# Editing an antibody Fv against a 4Fe-4S ferredoxin-type protein

The target is a 4Fe-4S ferredoxin-type domain-containing protein from Chloroflexota, or possibly one domain of it.

Target sequence: MPDHPTPIKIPQVDEERCQVCRKCVARKVCRVKAIVAIDPGEPPFVDASLCYGCLVCVPACPYEAIVV

Starting Fv, numbered sequentially along each of VH and VL: VH: DVKLVESGGGLVKLGGSLKLSCAASGFTFSDYWMSWVRQTPEKRLELVAVISQGGLNKYYPDTVKGRFTISRDNAQNTLYLQMSSLKSEDTALYYCARLVIDYGFAMDYWGQGTTLTVSS VL: DVVMTQTPLSLPVSLGDQASISCRSSQSYDDDYLGDYLHWYLQKPGQSPKLLIYKASNRASGVPDRFSGSGSGTDFTLKISRVEAEDLGVYFCSQSLFLLPTFGGGTKLEIK

Backbone model:
Amino acid sequence: MPDHPTPIKIPQVDEERCQVCRKCVARKVCRVKAIVAIDPGEPPFVDASLCYGCLVCVPACPYEAIVV
Amino acid sequence: DVKLVESGGGLVKLGGSLKLSCAASGFTFSDYWMSWVRQTPEKRLELVAVISQGGLNKYYPDTVKGRFTISRDNAQNTLYLQMSSLKSEDTALYYCARLVIDYGFAMDYWGQGTTLTVSS
Amino acid sequence: DVVMTQTPLSLPVSLGDQASISCRSSQSYDDDYLGDYLHWYLQKPGQSPKLLIYKASNRASGVPDRFSGSGSGTDFTLKISRVEAEDLGVYFCSQSLFLLPTFGGGTKLEIK
């Protein structure tokens, strides 16, 4: 198996900044689908059990709502 | 034409402070993450700061965290780097660069740089 | 931090030769993930760096097709099929995962 990077930092969603976009770009770029939207109309959250901290979602949000 | 022009470099004593500027033109500045990258006398490239489109998120490597502050003024199309507690290791040519999310966060345009020299 | 190792450090060539530069990452995420965040820059003498290849294999605007990038996992290669005088300079690989890009140490392409 290839080396697995140790998760360094898990990002969080800033709910004040999040615009609850219908097509969330940050969710689309996450290959492990760690950014989870359960209730329509509410901000998503990061499932720490799935995330390995690559942080590519941070620049993806145009509203700057994904933070570390 | 995308253009980035750094200024404000100079000679500073150990422990001193200096603020760099980068004037941007030819693109919608507020749509892009921006960065400062330095090139050491040994020609190695090191990222020193990144800032999000609206300036709400700023990130730094441990080597400069707490000493350097990146900021932007989107009304003036200007990027800044406030440096303090300067060390000899900070001697470098400082570039500003535009980050492009669709290119995998590559830096597609760089300025010509401004030189900081930290003397003992 | 992700360390990017380039080889060789210096690459003397004759004009018209093929050149090949290697870049290896200290970390692997999965087989192809790093490729989406692996880039090449060229710094010609007296100039600032310029983007040459982004996402492992995509040529930036204005970059001739004699430049090609490839690789996967932790190992990436930049090739120049026929070196021209304008290709001389220092080539840097870079990765942009983990929010803060890191750079390889550079490979100087120079004429024999």
């Amino acid at each position: 198996m290839p080396d697995h990077p140790t998760p360094i930092k898990i990002p969080q969603v800033d709910e004040e900044r999040c615009q609850v976009c219908r097509k969330c770009v940050a969710r689309k770029v996450c290959r492990v689908k760690a950014i989870v939207a359960i209730d329509p109309g509410e901000p998503p959250f990061v499932d720490a059990s799935l995330c390995y901290g690559c942080l590519v979602c941070v620049p993806a949000c145009p509203y700057e709502a994904i933070v570390v | 034409d995308v253009k980035l022009v750094e200024s404000g470099g100079g000679l500073v004593k150990l422990g001193g402070s200096l603020k760099l500027s980068c004037a941007a033109s030819g693109f919608t500045f507020s749509d892009y993450w921006m960065s400062w990258v330095r090139q050491t006398p040994e020609k190695r490239l090191e990222l020193v700061a990144v800032i999000s489109q609206g300036g709400l998120n700023k990130y730094y490597p441990d080597t400069v965290k707490g000493r350097f502050t990146i900021s932007r003024d989107n009304a003036q199309n200007t990027l800044y780097l406030q440096m303090s507690s300067l060390k000899s290791e900070d001697t470098a040519l400082y570039y500003c660069a535009r980050l492009v999310i669709d290119y995998g966060f590559a830096m597609d345009y760089w300025g010509q740089g401004t030189t900081l020299t930290v003397s003992s | 931090d992700v360390v990017m190792t380039q080889t060789p450090l210096s690459l003397p060539v004759s004009l018209g030769d093929q050149a090949s530069i290697s870049c290896r990452s200290s970390q692997s995420y999965d087989d192809d993930y790093l490729g989406d965040y692996l880039h090449w820059y060229l710094q010609k003498p007296g100039q600032s760096p310029k983007l040459l290849i982004y996402k492992a294999s995509n040529r930036a605007s204005g970059v001739p097709d004699r430049f090609s990038g490839s690789g996967s996992g932790t190992d990436f290669t930049l090739k120049i099929s026929r070196v021209e005088a304008e290709d001389l300079g220092v080539y840097f690989c870079s990765q942009s995962l983990f929010l803060l890009p890191t750079f390889g140490g550079g490979t100087k392409l120079e004429i024999k």

Every structure and every effect on binding described here is a computer prediction, not a measurement.

## Trial 1

G to N at VH position 55, with F to I at VL position 98, is predicted to be severely damaging, so the starting Fv remains the working design. There, the backbone of VH G55 in CDR-H2 hydrogen-bonds to target E64. VL F98 in CDR-L3 lies against target G53 and C54 and forms a backbone-to-backbone hydrogen bond with C54. The variant cannot be placed reliably on the target, so either edit could be responsible.

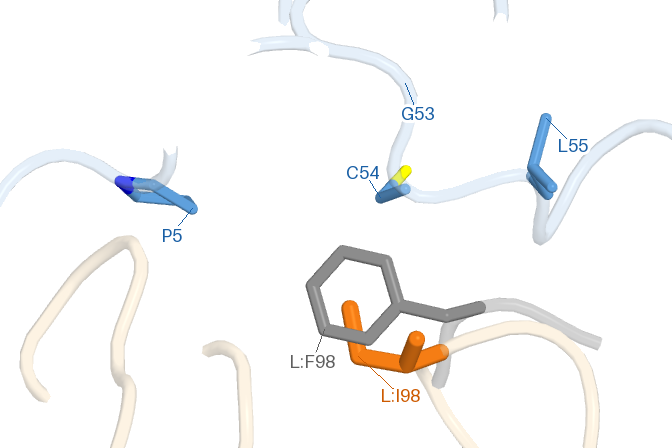
F to I at VL position 98, overlaid on the earlier pose near target G53, C54 and L55, with the old side chain gray, the new one orange and the target blue. Here and below, any dashes link polar atoms that lie close in one sampled model; the description keeps to bonds found in a majority of the models.

## Trial 2

With D to H at VL position 32 and F to D at VL position 98, predicted affinity decreases, and both edits are dropped. VL D32 in CDR-L1 only grazes target R31, whereas histidine rests against R31, C54 and V56. VL D98, however, loses the backbone bond to target C54 and hardly reaches that loop. A small, charged side chain probably replaces the aromatic ring poorly, outweighing any gain from the histidine.

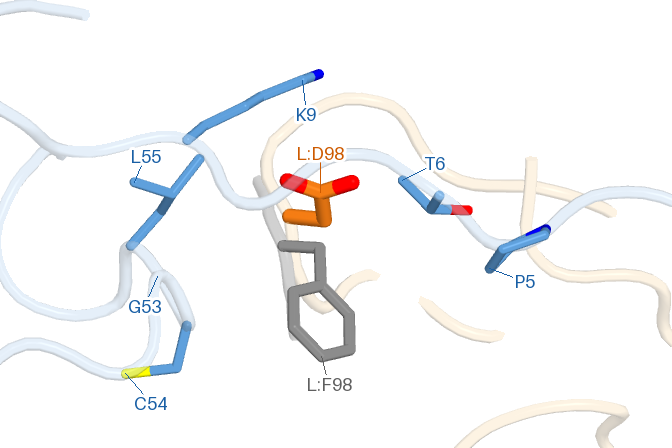
F to D at VL position 98, beside target G53, C54 and L55.

## Trial 3

Y to W at both VH position 59 and VL position 29 gives a variant predicted to bind far more weakly, and it is discarded. VH Y59 in CDR-H2 sits against target V58 and V68 and hydrogen-bonds to the V68 backbone, while VL Y29 contacts target P5. Tryptophan is bulkier and lacks the hydroxyl, which could matter at either site, but no dependable pose emerges to show which.

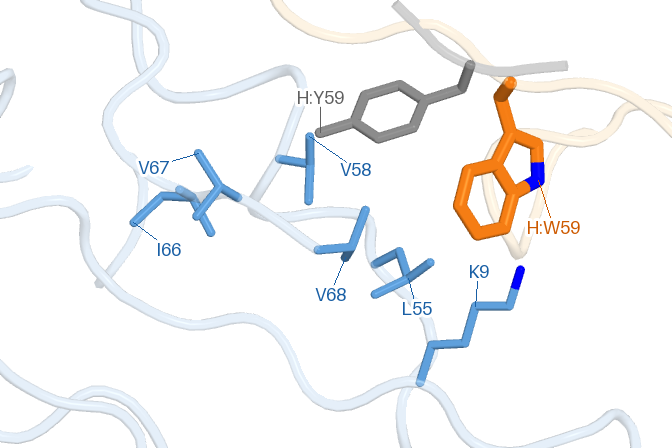
Y to W at VH position 59, near target V58, V67 and V68.

## Trial 4

G to V at VH position 54, with F to H at VL position 98, is inferior by the score and is not kept. VH V54 retains glycine's backbone bond to target E64 and adds side-chain contact, and VH Q53 gains a backbone bond to E64 too. VL H98 keeps its bond and contact with target C54 but leaves G53. Since the VH contacts grow, the smaller, more polar ring at VL 98 is the likelier cause.

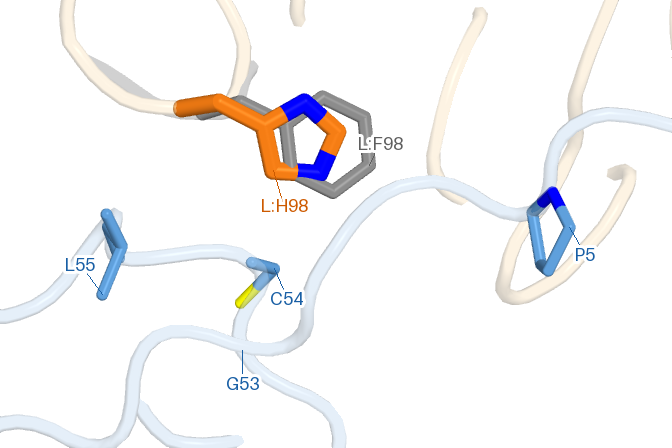
F to H at VL position 98, beside target G53, C54 and L55.

## Trial 5

F to I at VH position 105, with D to Q at VL position 36, is predicted to be tolerated, and the working design stays as it is. In CDR-H3, isoleucine covers target P59 as phenylalanine does, so this helical proline seems not to require an aromatic partner. VL Q36 gives up aspartate's salt bridge to target R31 and finds no stable replacement. That bridge may contribute little, as is common for charge pairs exposed to water.

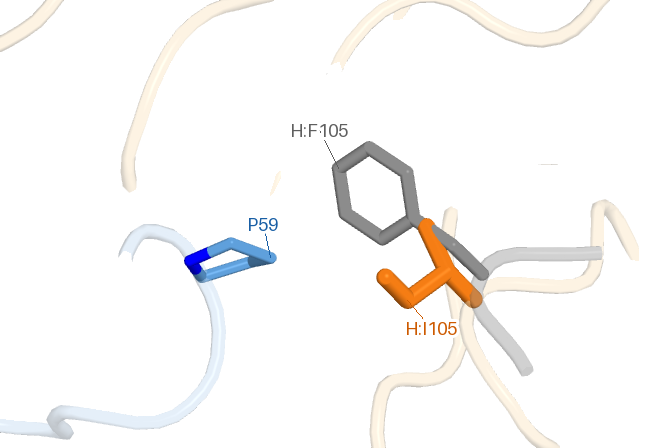
F to I at VH position 105, next to target P59.

## Trial 6

Predicted affinity decreases after G to H at VH position 54 and G to Y at VH position 55, so neither is retained. VH H54 preserves the backbone bond to target E64, but VH Y55 loses its own and only brushes that residue. VH N57 trades its bonds to target R17 and the E64 backbone for a different bond to E64, and VH Y59 leaves target V58. Replacing two flexible glycines with rings appears to shift CDR-H2.

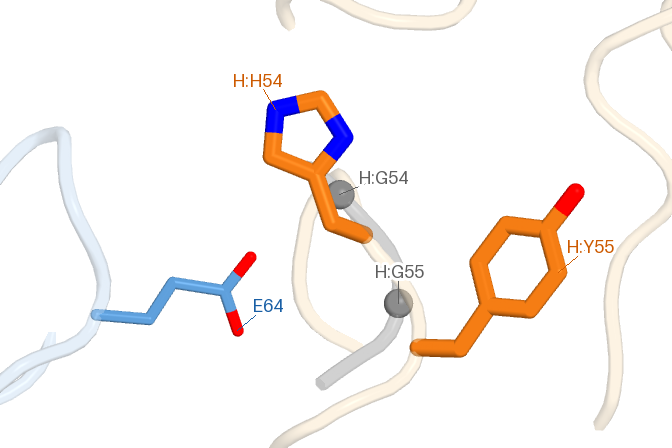
G to H at VH position 54 and G to Y at VH position 55, near target E64.

## Trial 7

N to Y at VH position 57, with F to Y at VH position 105, is predicted to be highly damaging and is set aside. The edits replace the asparagine that bonds to target R17 and the E64 backbone, and add a hydroxyl to the ring against target P59. Crowding at the first site or an unpaired polar group at the second is plausible, but the modelled complex is too uncertain to say.

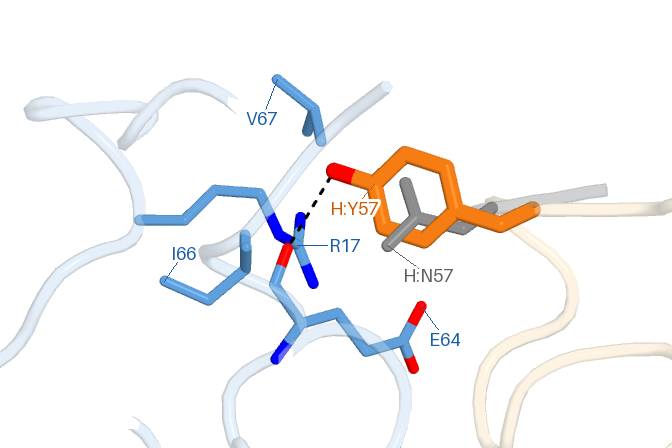
N to Y at VH position 57, near target R17, E64 and V67.

## Trial 8

With N to L at VH position 57 and F to M at VH position 105, the Fv is predicted to bind more tightly and becomes the working design. VH L57 exchanges asparagine's hydrogen bonds for close contact with target E64 and V67. VH M105 takes over the contact with target P59.

Leucine is near asparagine in size, so it may cover the nonpolar valine without the bulk of the tyrosine in trial 7. The new contacts point to VH 57, though neither edit is tested alone.

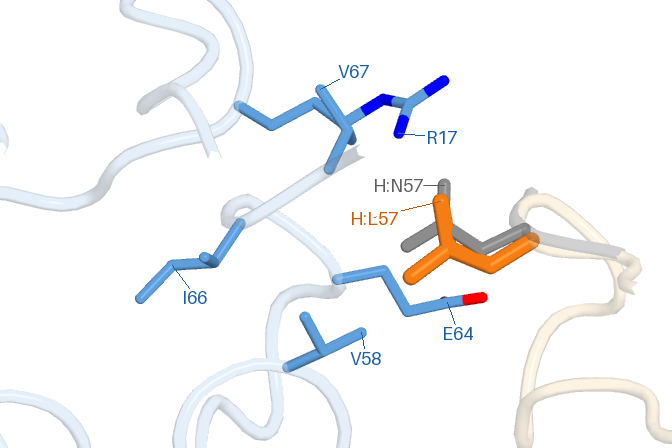
N to L at VH position 57, near target R17, E64 and V67.

## Trial 9

M to I at VH position 105, with L to F at VL position 99, is inferior by the score, and the working design is unchanged. VH I105 holds target P59 and also reaches V56. In CDR-L3, VL F99 keeps leucine's contact with target L55, loses V58, and takes over the backbone bond to C54 from VL F98.

VL F98 also leaves target G53, and VL L97 meets target C54 as VL Y33 withdraws from it. Since isoleucine at VH 105 seems tolerated in trial 5, this rearrangement around the larger ring is the more likely problem.

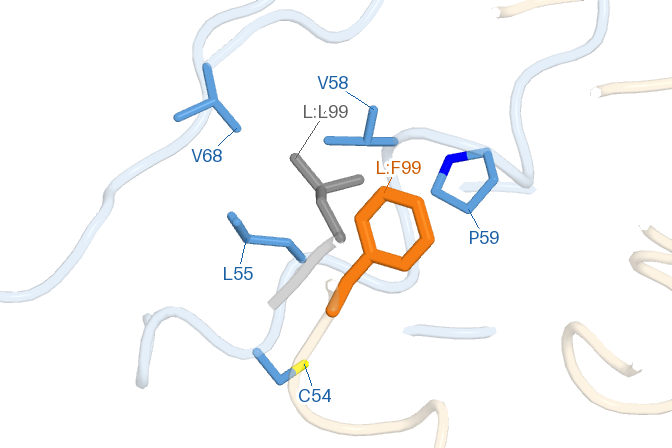
L to F at VL position 99, near target C54, L55 and V58.

## Trial 10

After Y to D at both VH position 59 and VL position 37, predicted affinity decreases sharply, and the edits are abandoned. In the working design, VH Y59 covers target V58 and V68, and VL Y37 in CDR-L1 covers target V56. The variant has no trustworthy pose. Short, charged side chains probably suit these valines poorly, because burying a carboxylate without a partner is costly.

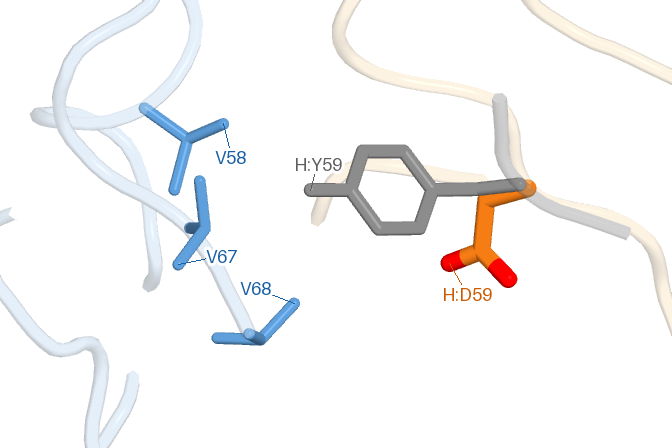
Y to D at VH position 59, overlaid on the earlier pose near target V58, V67 and V68.

## Trial 11

Q to Y at VL position 27, with F to K at VL position 98, is predicted to weaken binding and is not carried forward. VL Q27 contacts target P5, whereas tyrosine only skims Y52 and C54. VL K98 loses the backbone bond to target C54 and makes just glancing contact with that loop, and VH Y59 slips off target V68. The resemblance to trial 2 suggests that either charge is unwelcome at VL 98.

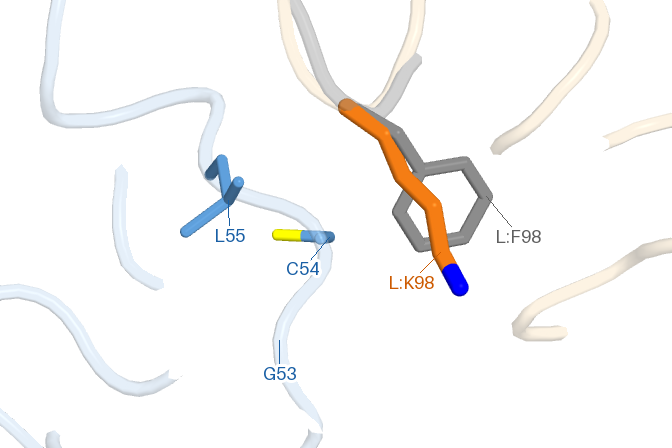
F to K at VL position 98, beside target G53, C54 and L55.

## Trial 12

Y to F at VL position 33, with D to N at VL position 36, leaves predicted affinity about level, so the working design stands. VL F33 still lies against target R31 and C54, though it loses tyrosine's contact with V56. VL N36 has no lasting contact in place of the salt bridge to target R31. As in trial 5, that charge pair appears dispensable.

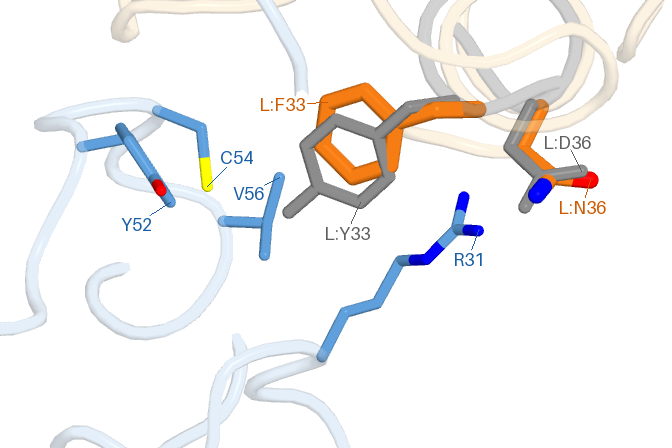
Y to F at VL position 33 and D to N at VL position 36, near target R31, C54 and V56.

## Trial 13

A variant with W to L at VH position 33 and G to H at VH position 55 is far inferior by the score and is discarded. VH W33 in CDR-H1 spans target V58 and P59, a helical surface that leucine may be too small to cover. VH G55 supplies a backbone bond to target E64, and a side chain may distort the loop there. With no credible pose for the variant, both explanations remain open.

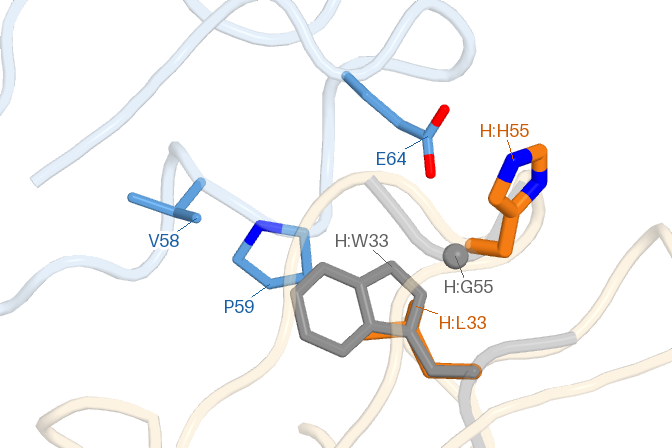
W to L at VH position 33 and G to H at VH position 55, near target V58, P59 and E64.

## Trial 14

Y to R at VH position 59, with D to F at VL position 36, is predicted to bind much more weakly and is dropped. The edits remove the ring against target V58 and V68 and the salt bridge to target R31, and the variant's placement is unresolved. Earlier losses of that bridge are tolerated, so suspicion falls on the charge beside the valines, although phenylalanine's bulk at VL 36 could also contribute.

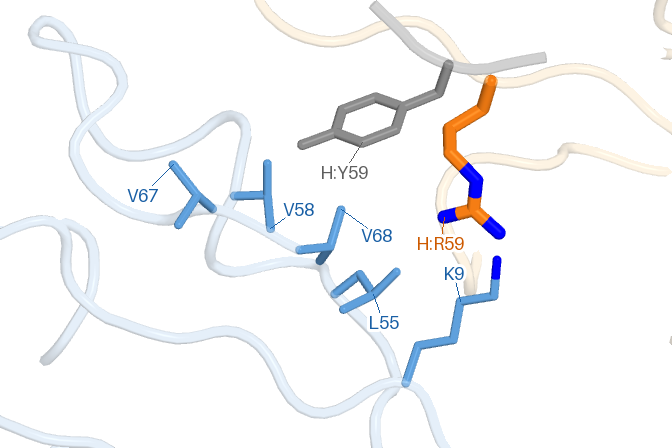
Y to R at VH position 59, near target K9, V58 and V68.

## Trial 15

L to S at VH position 99, with Y to F at VL position 33, is predicted to be tolerated, but does not replace the working design. Neither leucine nor serine at this CDR-H3 position makes consistent contact with the target. VL F33 keeps tyrosine's contacts with target R31, C54 and V56, suggesting that the hydroxyl adds little.

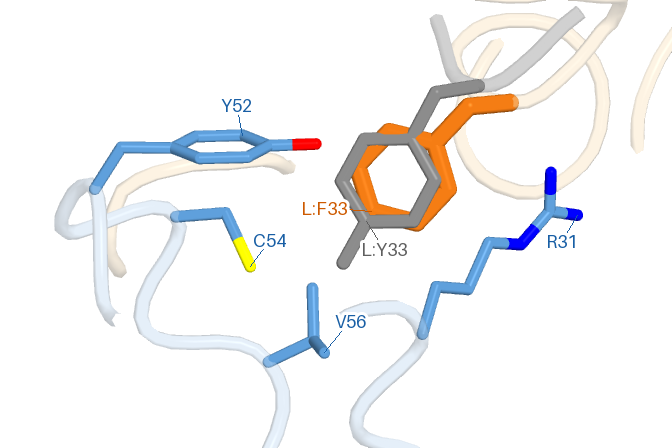
Y to F at VL position 33, near target R31, C54 and V56.

## Trial 16

With G to T at VH position 54 and L to Y at VH position 56, predicted affinity increases, and both edits enter the working design. VH T54 keeps the backbone bond to target E64 and adds a further hydrogen bond and close contact with it. VH Y56 loses leucine's backbone bond to E64, but still lies against target R17 and E64 and now hydrogen-bonds to target D14. VH Q53 gains a backbone bond to E64.

Both new side chains carry hydroxyls, which plausibly suit these acidic loop residues. Valine in trial 4 makes similar contacts but cannot offer threonine's extra bond. The two edits' contributions cannot be separated.

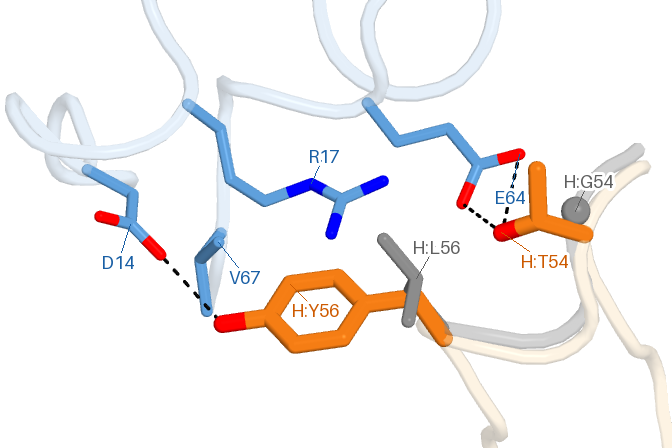
G to T at VH position 54 and L to Y at VH position 56, near target D14, R17 and E64.

## Trial 17

S to R at VL position 28, with Y to F at VL position 33, is neither superior nor inferior by the score, and is not adopted. VL S28 has no regular target contact, and arginine only brushes target M1, P2 and D3, probably too lightly to matter. VL F33 again preserves the contacts with target R31 and C54.

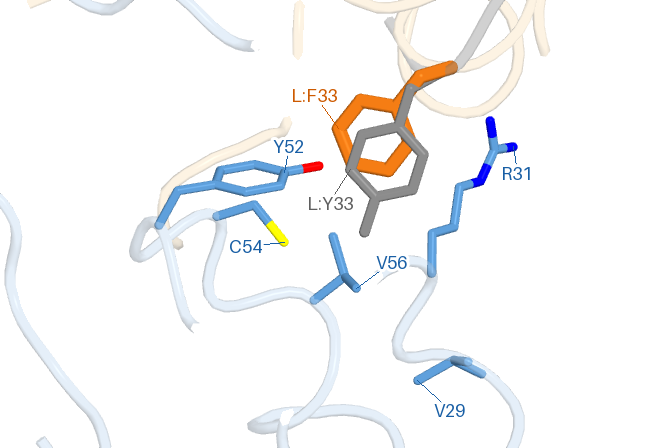
Y to F at VL position 33, near target R31, C54 and V56.

## The final design and what the target wants

The best design comes from trial 16 and carries the edits of trials 8 and 16: VH T54, Y56, L57 and M105, with VL unchanged. It is predicted to bind far more tightly than the starting Fv, with moderate confidence in the modelled interface.

Final sequence: VH: DVKLVESGGGLVKLGGSLKLSCAASGFTFSDYWMSWVRQTPEKRLELVAVISQTGYLKYYPDTVKGRFTISRDNAQNTLYLQMSSLKSEDTALYYCARLVIDYGMAMDYWGQGTTLTVSS VL: DVVMTQTPLSLPVSLGDQASISCRSSQSYDDDYLGDYLHWYLQKPGQSPKLLIYKASNRASGVPDRFSGSGSGTDFTLKISRVEAEDLGVYFCSQSLFLLPTFGGGTKLEIK

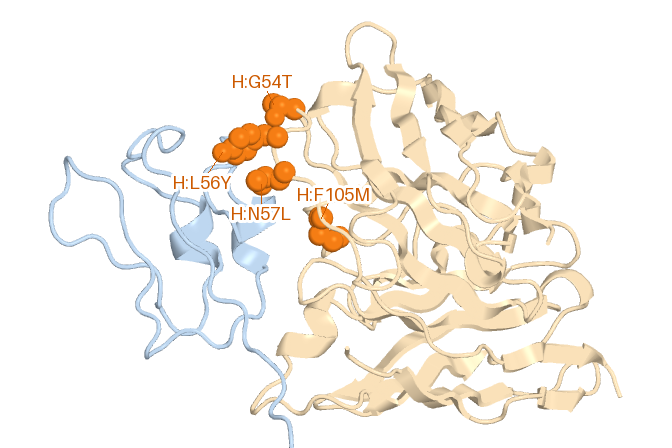
The final complex, with the target pale blue, the binder pale orange and side chains that differ from the start as orange spheres.

Around target E64 and D14, the predictions favor hydrogen-bond donors in CDR-H2: VH S52, the VH Q53 backbone, VH T54 and VH Y56. Next to them, a medium-sized nonpolar residue, VH L57, suits target V67.

Over target V56, V58, P59 and V68, they favor hydrophobic cover from VH W33, Y59 and I101 and from VL Y37 and L99. VH 105 appears to accept phenylalanine, isoleucine or methionine. At target G53 and C54, they favor VL F98 with its backbone bond. Tyrosine or phenylalanine serves at VL 33, and the salt bridge from VL D36 to target R31 seems optional.

Because edits come in pairs, the cautions are inferences. The predictions disfavor replacing VH G55, VH Y59 or VL F98, since every variant that does so fares worse. They also argue against shrinking VH W33, putting a large ring at VH 57 or VL 99, and placing charges against the target's valines.